# Designing an antibody against a DUF6883 domain

The target is a DUF6883 domain-containing protein from Oscillatoriales, and the sequence used here may be just one domain of it.

Target: MSEVLKDDKSQFLARGGYDLENWQQLDRDLRVQILSLEAEPMTNTKYGQKYMIRGSLTGPNGRTLQVKTVWIVTPSETRFVTLVPD

The site spans a helical stretch, the loop after it and neighboring strands. The binder is an antibody Fv, with heavy and light chains each numbered sequentially.

Starting design: VH: QVQLVQSGAEVKKPGASVKVSCRASGYTLTDYLVSWVRQAPGQGLEWMGWILPEDGSTDYSQKLQGRVTMTTDTSTNTVYMELRTLQSDDTAVYYCARIPLLKALNPSVPRARVWGQGTTVTVSS VL: DVVMTQSPLSLPVTLGQPASISCRSSQSLNDSIGKNQLNWFQQGPGQSPRRLIYKGSKRVSGVPDRFSGSGSGTDFTLKISRVEAEDVGVYYCMQLRGGRLTFGGGTKVEIK

Predicted starting complex, target first:
């Protein structure tokens, strides 16, 4: 999760008030606001089933970002793959 | 079979507190977001807040911020909602409701949203 | 927070006739491709609410096909094609943007 705050998406996420100081907030907000939405299945891989979720992510500064997220679900975990502006 | 079973009805005086329990059966509590919703007599549904049992984090409605605390006890698969400084307009039926997160769930347990049976809290002088 | 407004507040219908319930949100609920995460709930007398419709138009398993949801953006509709006696109750729209749930004020469906 802190990885996405260190790459080219950092300026996009900064518009919602996310930075390296509060990356745990980004993780928590994605779990609550995005993982709670109905997902769309993508390709199934040998590592797990991929899912895509489009949604609104309201950051700590109160601003709302439109995001597309991709996740891999295994029997033991849900792994974050990517987040892009939508 | 997935169920949320809530504690029984409560009668309270103004100024008191109430703590309502919501016990989950048929699933692991930490795979879900749990929301609390109340309904005053003859009124609509009012969201109170949620708790993420995985790490204990919460978010509360602006109206109730400062008066409500939600907690979990993972050893008993139970969430709690405590509302303090009760007034007569807090008289309502209180529901817990689970919201499934996108996690690997047991295929034999459906991902349906489940509500508890409700707990009536009456606040009267 | 997103405000949800329902109309009508009370809807008396004749058995076997259609019913239509409107819900308006203060902000668009659309994603970038025009889909949404709007929910509709039904609450019978003395019952806990149950979800009927999710993603604006998809029926929950076990919900009769006389229930249908439609709409996008800020305007949404729940329809019952032929009202039956068991459909009596209060219907709520609900959204969960930002992890914060807000409900419409409810529409009470009664047999007249």
């Amino acid at each position: 999760m802190s990885e996405v705050l260190k790459d080219d998406k950092s300026q996009f996420l900064a518009r919602g008030g996310y930075d390296l100081e509060n990356w745990q907030q980004l993780d928590r907000d994605l779990r609550v606001q995005i993982l709670s939405l109905e997902a769309e299945p993508m390709t199934n891989t040998k590592y797990g089933q991929k899912y895509m979720i489009r949604g609104s992510l309201t950051g700590p500064n109160g601003r709302t970002l439109q995001v597309k997220t991709v996740w891999i679900v295994t029997p033991s975990e849900t792994r974050f793959v990517t987040l892009v502006p939508d | 079979q997935v169920q949320l079973v809530q504690s029984g009805a409560e009668v309270k005086k103004p100024g008191a507190s109430v703590k309502v329990s919501c016990r989950a059966s048929g699933y692991t509590l930490t795979d879900y977001l749990v929301s609390w919703v109340r309904q005053a007599p003859g009124q609509g549904l009012e969201w109170m807040g949620w708790i993420l049992p995985e790490d204990g984090s919460t978010d509360y409605s602006q109206k109730l911020q400062g008066r409500v605390t939600m907690t979990t006890d993972t050893s008993t698969n139970t969430v709690y909602m405590e509302l303090r400084t009760l007034q007569s307009d807090d008289t309502a039926v209180y529901y817990c409701a689970r919201i499934p997160l996108l996690k690997a769930l047991n295929p034999s347990v459906p991902r349906a949203r489940v509500w508890g049976q409700g707990t009536t809290v009456t606040v009267s002088s | 927070d997103v405000v949800m407004t329902q109309s009508p507040l009370s809807l008396p219908v004749t058995l076997g006739q259609p019913a239509s319930i409107s819900c308006r949100s203060s902000q668009s609920l659309n994603d970038s491709i025009g889909k949404n995460q709007l929910n509709w709930f039904q609450q019978g007398p003395g019952q806990s609410p149950r979800r009927l419709i999710y993603k604006g138009s998809k029926r929950v398993s076990g919900v009769p096909d006389r229930f249908s949801g439609s709409g996008s953006g800020t305007d949404f509709t729940l329809k019952i094609s032929r009202v039956e006696a068991e459909d009596v109750g209060v219907y709520y729209c609900m959204q969960l943007r930002g992890g914060r749930l807000t409900f419409g004020g409810g529409t009470k469906v009664e047999i007249k």

At the outset, heavy Leu102 lies against target Leu35, Ala39, Tyr51, Trp71 and Val73. Heavy Glu54 and Asp55 pair with target Arg31, while basic light-chain residues meet target Glu38 and Glu40.

All structures and outcomes here are computed rather than measured, with changes in binding judged by how a structure prediction model scores each interface. Each design adds one mutation to the running best and is compared with it.

## The CDR3 loops

What happens on changing light Arg97 to Ser?

Prediction: The modelled interface improves. Arg97 rested against target Ser56 and hydrogen-bonded to it, whereas serine makes no lasting contact. Elsewhere, heavy Arg113 gains a hydrogen bond to the target Ser36 backbone, heavy Asp55 switches its salt bridge from target Arg31 to Arg28, and heavy Lys103 approaches the like-charged Arg31. Removing a long side chain may let the loops settle differently. This design becomes the running best.

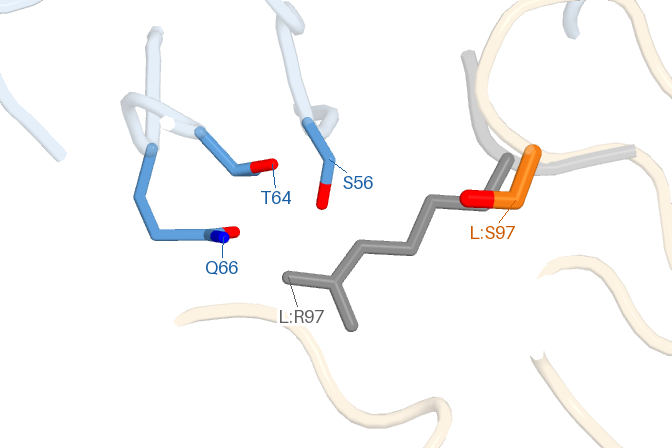
Light Arg97 to Ser near target Ser56, Thr64 and Gln66, with the old side chain gray, the new one orange and target residues blue. Only one of the repeated predictions is pictured each time, with dashes for its possible hydrogen bonds; a bond that most other predictions lack is treated as absent in the text.

How does heavy Asn106 to Ile fare?

Prediction: It is inferior by the score. Asparagine had no consistent contact, and isoleucine only grazes target Tyr51. Heavy Lys103 also leaves target Arg31, which should ease repulsion, so the contacts do not explain the decline. Asn106 stays.

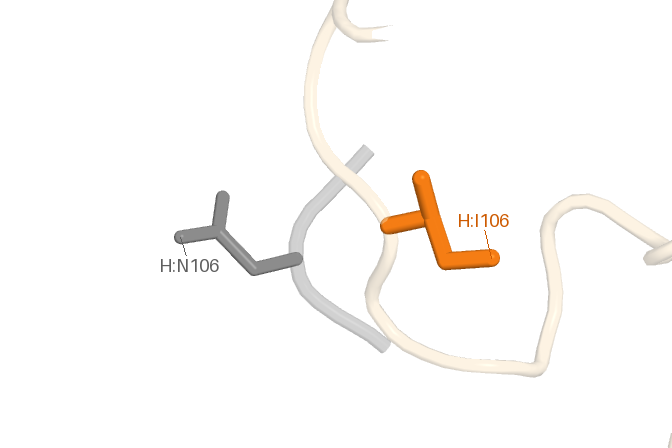
Heavy Asn106 to Ile, with no target residue near enough to draw.

## Heavy CDR2 and the light framework

What does heavy Ser57 to Leu do?

Prediction: The mutation is expected to hurt. Serine only brushed target Arg28, and leucine packs against it, while heavy Asp55 moves its salt bridge back to target Arg31. A hydrophobic neighbor may disturb the pairing with Arg28, so Ser57 remains.

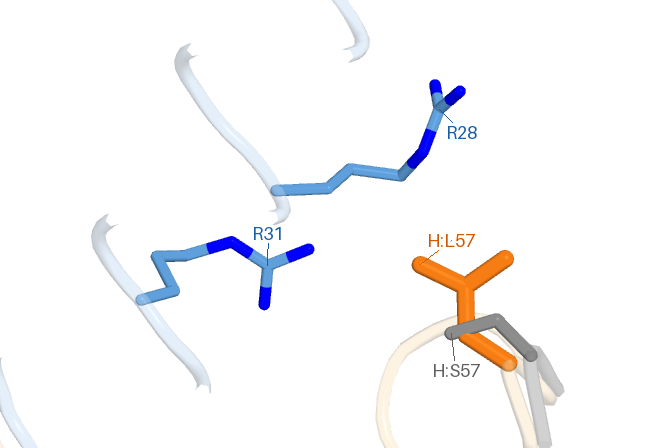
Heavy Ser57 to Leu beside target Arg28 and Arg31.

What follows from heavy Asp55 to Gln?

Prediction: The modelled interface deteriorates. The salt bridge to target Arg28 disappears, and neutral glutamine merely skims target Asp27, Arg28 and Arg31. Losing a negative charge beside these arginines is the likely cost, and the mutation is dropped.

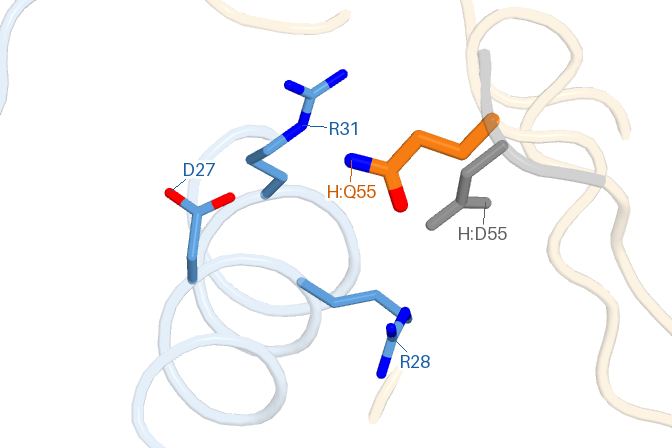
Heavy Asp55 to Gln near target Asp27, Arg28 and Arg31.

How about light Tyr54 to Phe?

Prediction: The score is essentially unchanged. Both rings at this framework position lie against target Glu38, suggesting that the hydroxyl adds little. The running best keeps tyrosine.

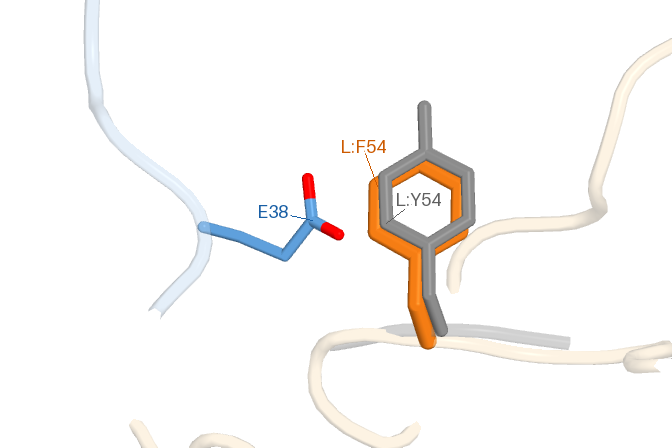
Light Tyr54 to Phe beside target Glu38.

What is the effect of heavy Asp55 to Tyr?

Prediction: It is expected to hurt badly. Aspartate paired with target Arg28, but with tyrosine the model cannot place the antibody reliably, so no new contacts can be read. Like glutamine, tyrosine removes the charge, and its bulk may add a further penalty. Asp55 is retained.

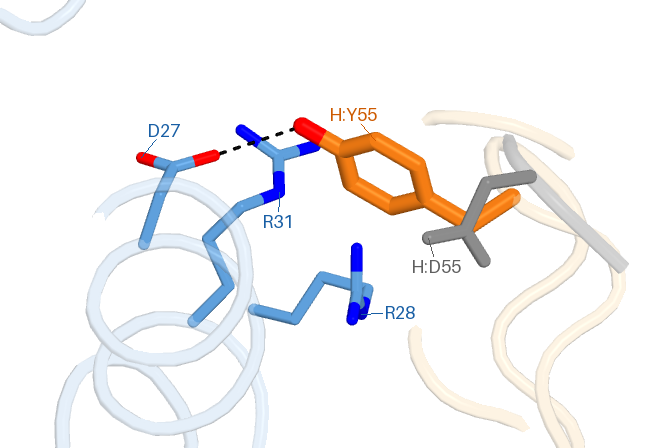
Heavy Asp55 to Tyr near target Asp27, Arg28 and Arg31.

## Loops around the target's helix and acidic patch

What comes of heavy Pro100 to Tyr?

Prediction: The modelled interface deteriorates sharply. Proline made only glancing contact with target Leu35 and Ser36, yet the variant has no dependable binding mode. Proline restricts the backbone and may hold heavy CDR3 in shape. The mutation is discarded.

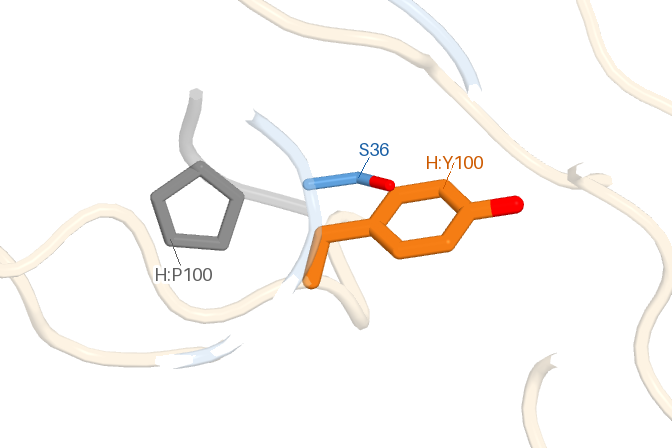
Heavy Pro100 to Tyr near target Ser36, with the variant laid onto the earlier design's pose.

Where does light Lys55 to Tyr leave the design?

Prediction: It is about level with the running best. Lysine lay against target Glu38, hydrogen-bonded to the Ala39 backbone and formed a salt bridge with Glu40. Tyrosine trades those polar links for packing on both glutamates. Light Lys35 now pairs with target Glu40, perhaps compensating, and heavy Lys103 leaves target Arg31. Lys55 stays.

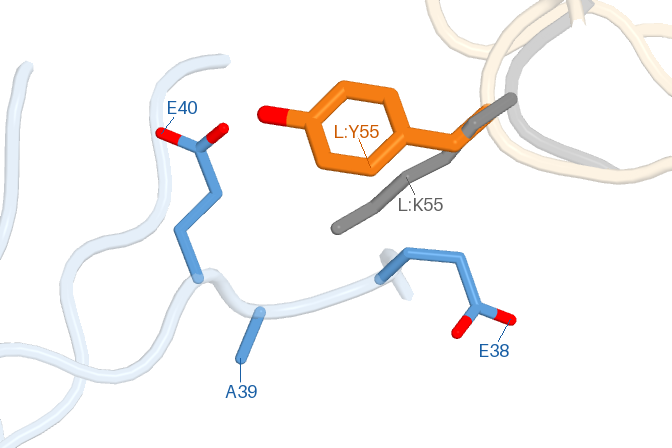
Light Lys55 to Tyr beside target Glu38, Ala39 and Glu40.

How does light Gly99 to Ser turn out?

Prediction: This design is far inferior by the score. Glycine lightly touched target Val32 and Gln33, and with serine the complex becomes uncertain. Light CDR3 may need a backbone conformation that favors glycine, or may lack room beside the helix. Gly99 is kept.

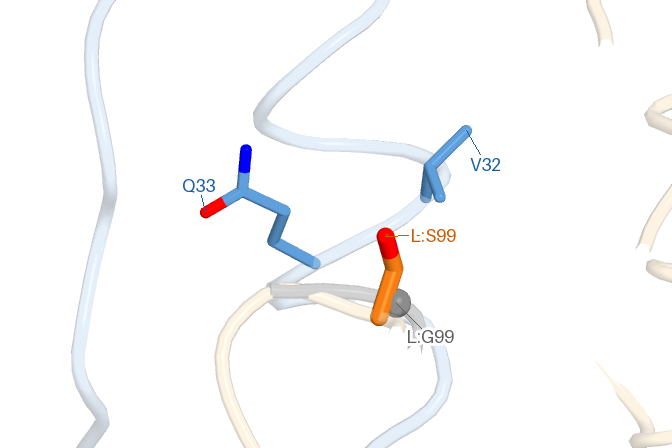
Light Gly99 to Ser near target Val32 and Gln33.

What results from heavy Thr30 to Ser?

Prediction: The modelled interface holds roughly steady. Neither residue at this CDR1 position keeps in contact with the target. Light Lys35 again pairs with target Glu40 and heavy Lys103 again leaves target Arg31, so those shifts are not specific to light Tyr55. The running best is unchanged.

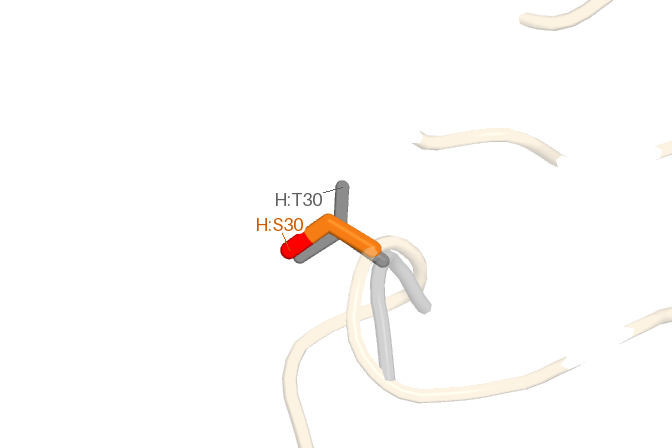
Heavy Thr30 to Ser, with no target residue within drawing range.

And heavy Pro100 to Thr?

Prediction: It is expected to hurt greatly. Proline's faint contacts with target Leu35 and Ser36 give way to an unreliable placement. Since small threonine fares as poorly as large tyrosine, losing proline's backbone constraint is a likelier cause than bulk. Pro100 remains.

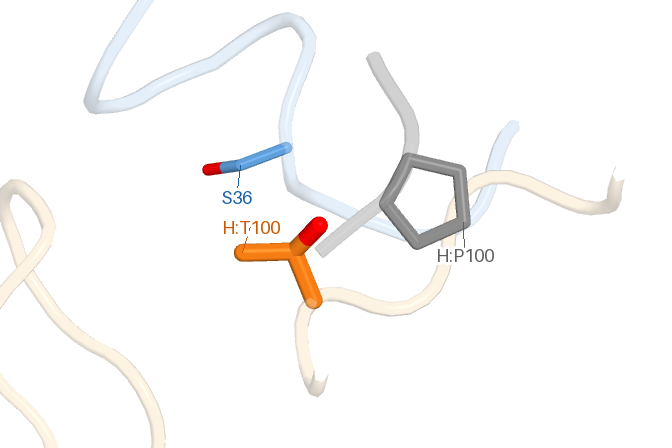
Heavy Pro100 to Thr near target Ser36, overlaid on the earlier design's pose.

What happens with light Gly98 to Ile?

Prediction: The modelled interface deteriorates severely. Glycine just reached target Gln33, and the isoleucine variant finds no trustworthy orientation. A branched side chain could crowd the helix or strain the loop. Gly98 stays.

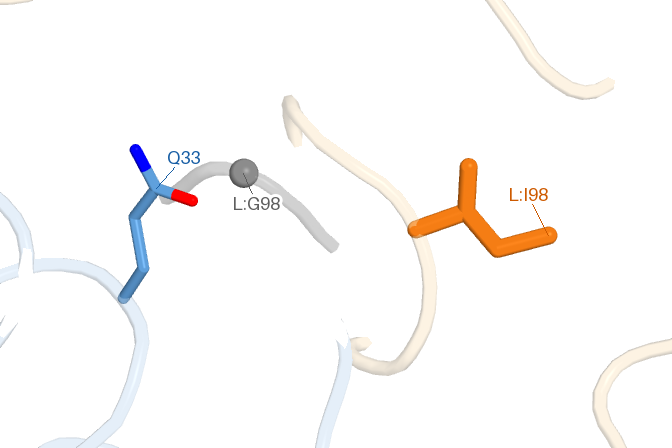
Light Gly98 to Ile near target Gln33, with the variant superimposed on the earlier design's pose.

## Heavy CDR3 at target Leu35 and Ser36

What does heavy Ile99 to Leu bring?

Prediction: The design is inferior by the score. Both isomers pack against target Ser36, but the antibody shifts. Heavy Leu102 loses its backbone hydrogen bond with target Leu35 and its contact with Trp71. Heavy Glu54 nears the like-charged target Asp27, although heavy Lys103 leaves target Arg31.

New contacts, from heavy Asp31 to target Glu77 and from the heavy Leu105 backbone to target Tyr51, apparently do not compensate. Isoleucine's branching may help position Leu102, and Ile99 is retained.

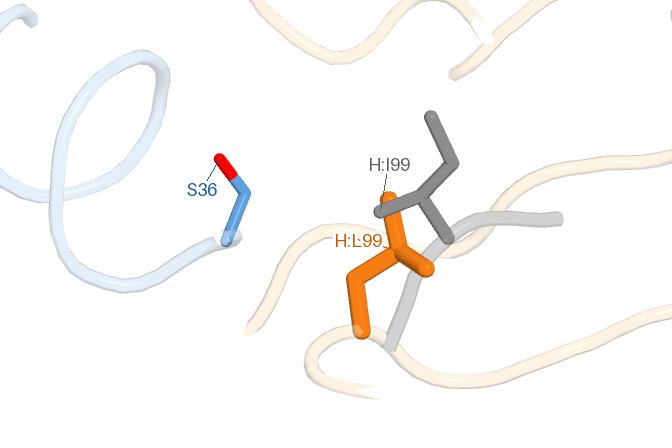
Heavy Ile99 to Leu beside target Ser36.

How does heavy Leu101 to Phe compare?

Prediction: It is expected to hurt considerably. Leucine nestled against target Arg31, Leu35 and Ser36, whereas phenylalanine scarcely reaches Leu35. Heavy Leu102 and Arg113 lose their hydrogen bonds to the backbone of target Leu35 and Ser36, respectively, and light Gln37 comes off target Leu37. The rigid ring seems to fit poorly and unseat its neighbors, so Leu101 stays.

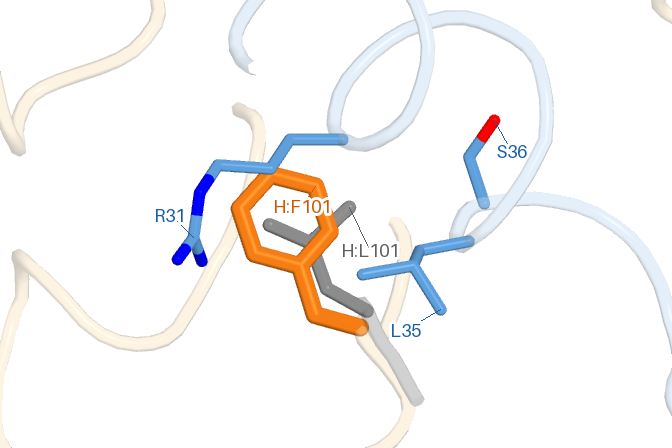
Heavy Leu101 to Phe near target Arg31, Leu35 and Ser36.

## Light CDR1

What is the outcome of light Leu29 to Phe?

Prediction: The modelled interface improves greatly. Leucine had no stable contact, but phenylalanine lies against the target's strand residues Ser56 and Gln66. Light Asn30 gains hydrogen bonds to target Gln66 and the Asp86 backbone, while light Asp31 releases target Arg54 and light Ser32 releases Asp86. The broad ring probably reseats the loop against the strands. This design becomes the running best.

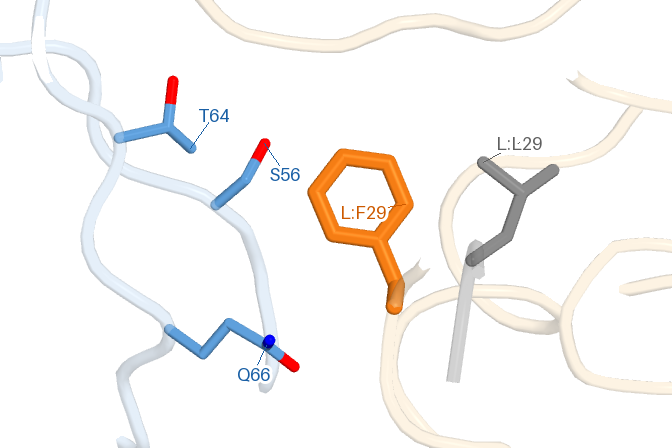
Light Leu29 to Phe near target Ser56, Thr64 and Gln66, with the old binder laid onto the new pose.

## The assembled interface

The best design overall combines light Arg97 to Ser with light Leu29 to Phe. It is far superior to the start by the score, and its interface is predicted with confidence. In this arrangement, light Ser97 and Gln37 both hydrogen-bond to target Ser56.

Best design: VH: QVQLVQSGAEVKKPGASVKVSCRASGYTLTDYLVSWVRQAPGQGLEWMGWILPEDGSTDYSQKLQGRVTMTTDTSTNTVYMELRTLQSDDTAVYYCARIPLLKALNPSVPRARVWGQGTTVTVSS VL: DVVMTQSPLSLPVTLGQPASISCRSSQSFNDSIGKNQLNWFQQGPGQSPRRLIYKGSKRVSGVPDRFSGSGSGTDFTLKISRVEAEDVGVYYCMQLSGGRLTFGGGTKVEIK

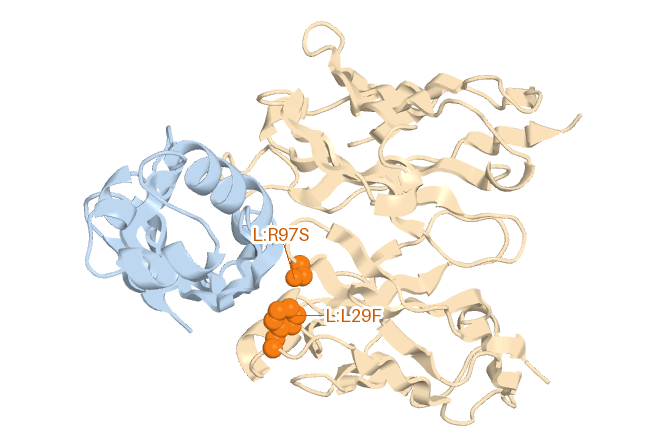
The whole final complex, with the target pale blue, the binder pale orange and side chains that differ from the start as orange spheres.

## What this target wants

The predictions favor an aliphatic heavy CDR3 core. Heavy Ile99 and Leu101 cover target Ser36, apparently helping heavy Leu102 bond to the target Leu35 backbone and pack among Ala39, Tyr51, Trp71 and Val73. Heavy Leu33, Trp50 and Leu52 cover target Val32, though these positions and Leu102 were not varied.

On the strands, the model prefers an aromatic ring at light 29 against target Ser56 and Gln66, with Asn30 supplying hydrogen bonds, and small serine over arginine at light 97.

Around the edges, modelled charges are complementary. Heavy Glu54 meets target Arg31, heavy Arg113 and light Arg51 meet Glu38, and light Lys55 meets Glu40. Aspartate is preferred at heavy 55, although its salt bridge does not persist in the best design. Light 54 tolerates phenylalanine, light 55 tyrosine and heavy 30 serine, without predicted gain.

The predictions argue against reshaping heavy 99 or 101, adding hydrophobic bulk at heavy 57 or 106, and replacing heavy Pro100 or light Gly98 and Gly99. Those proline and glycine residues make little contact, but they probably shape the loops that carry the interface.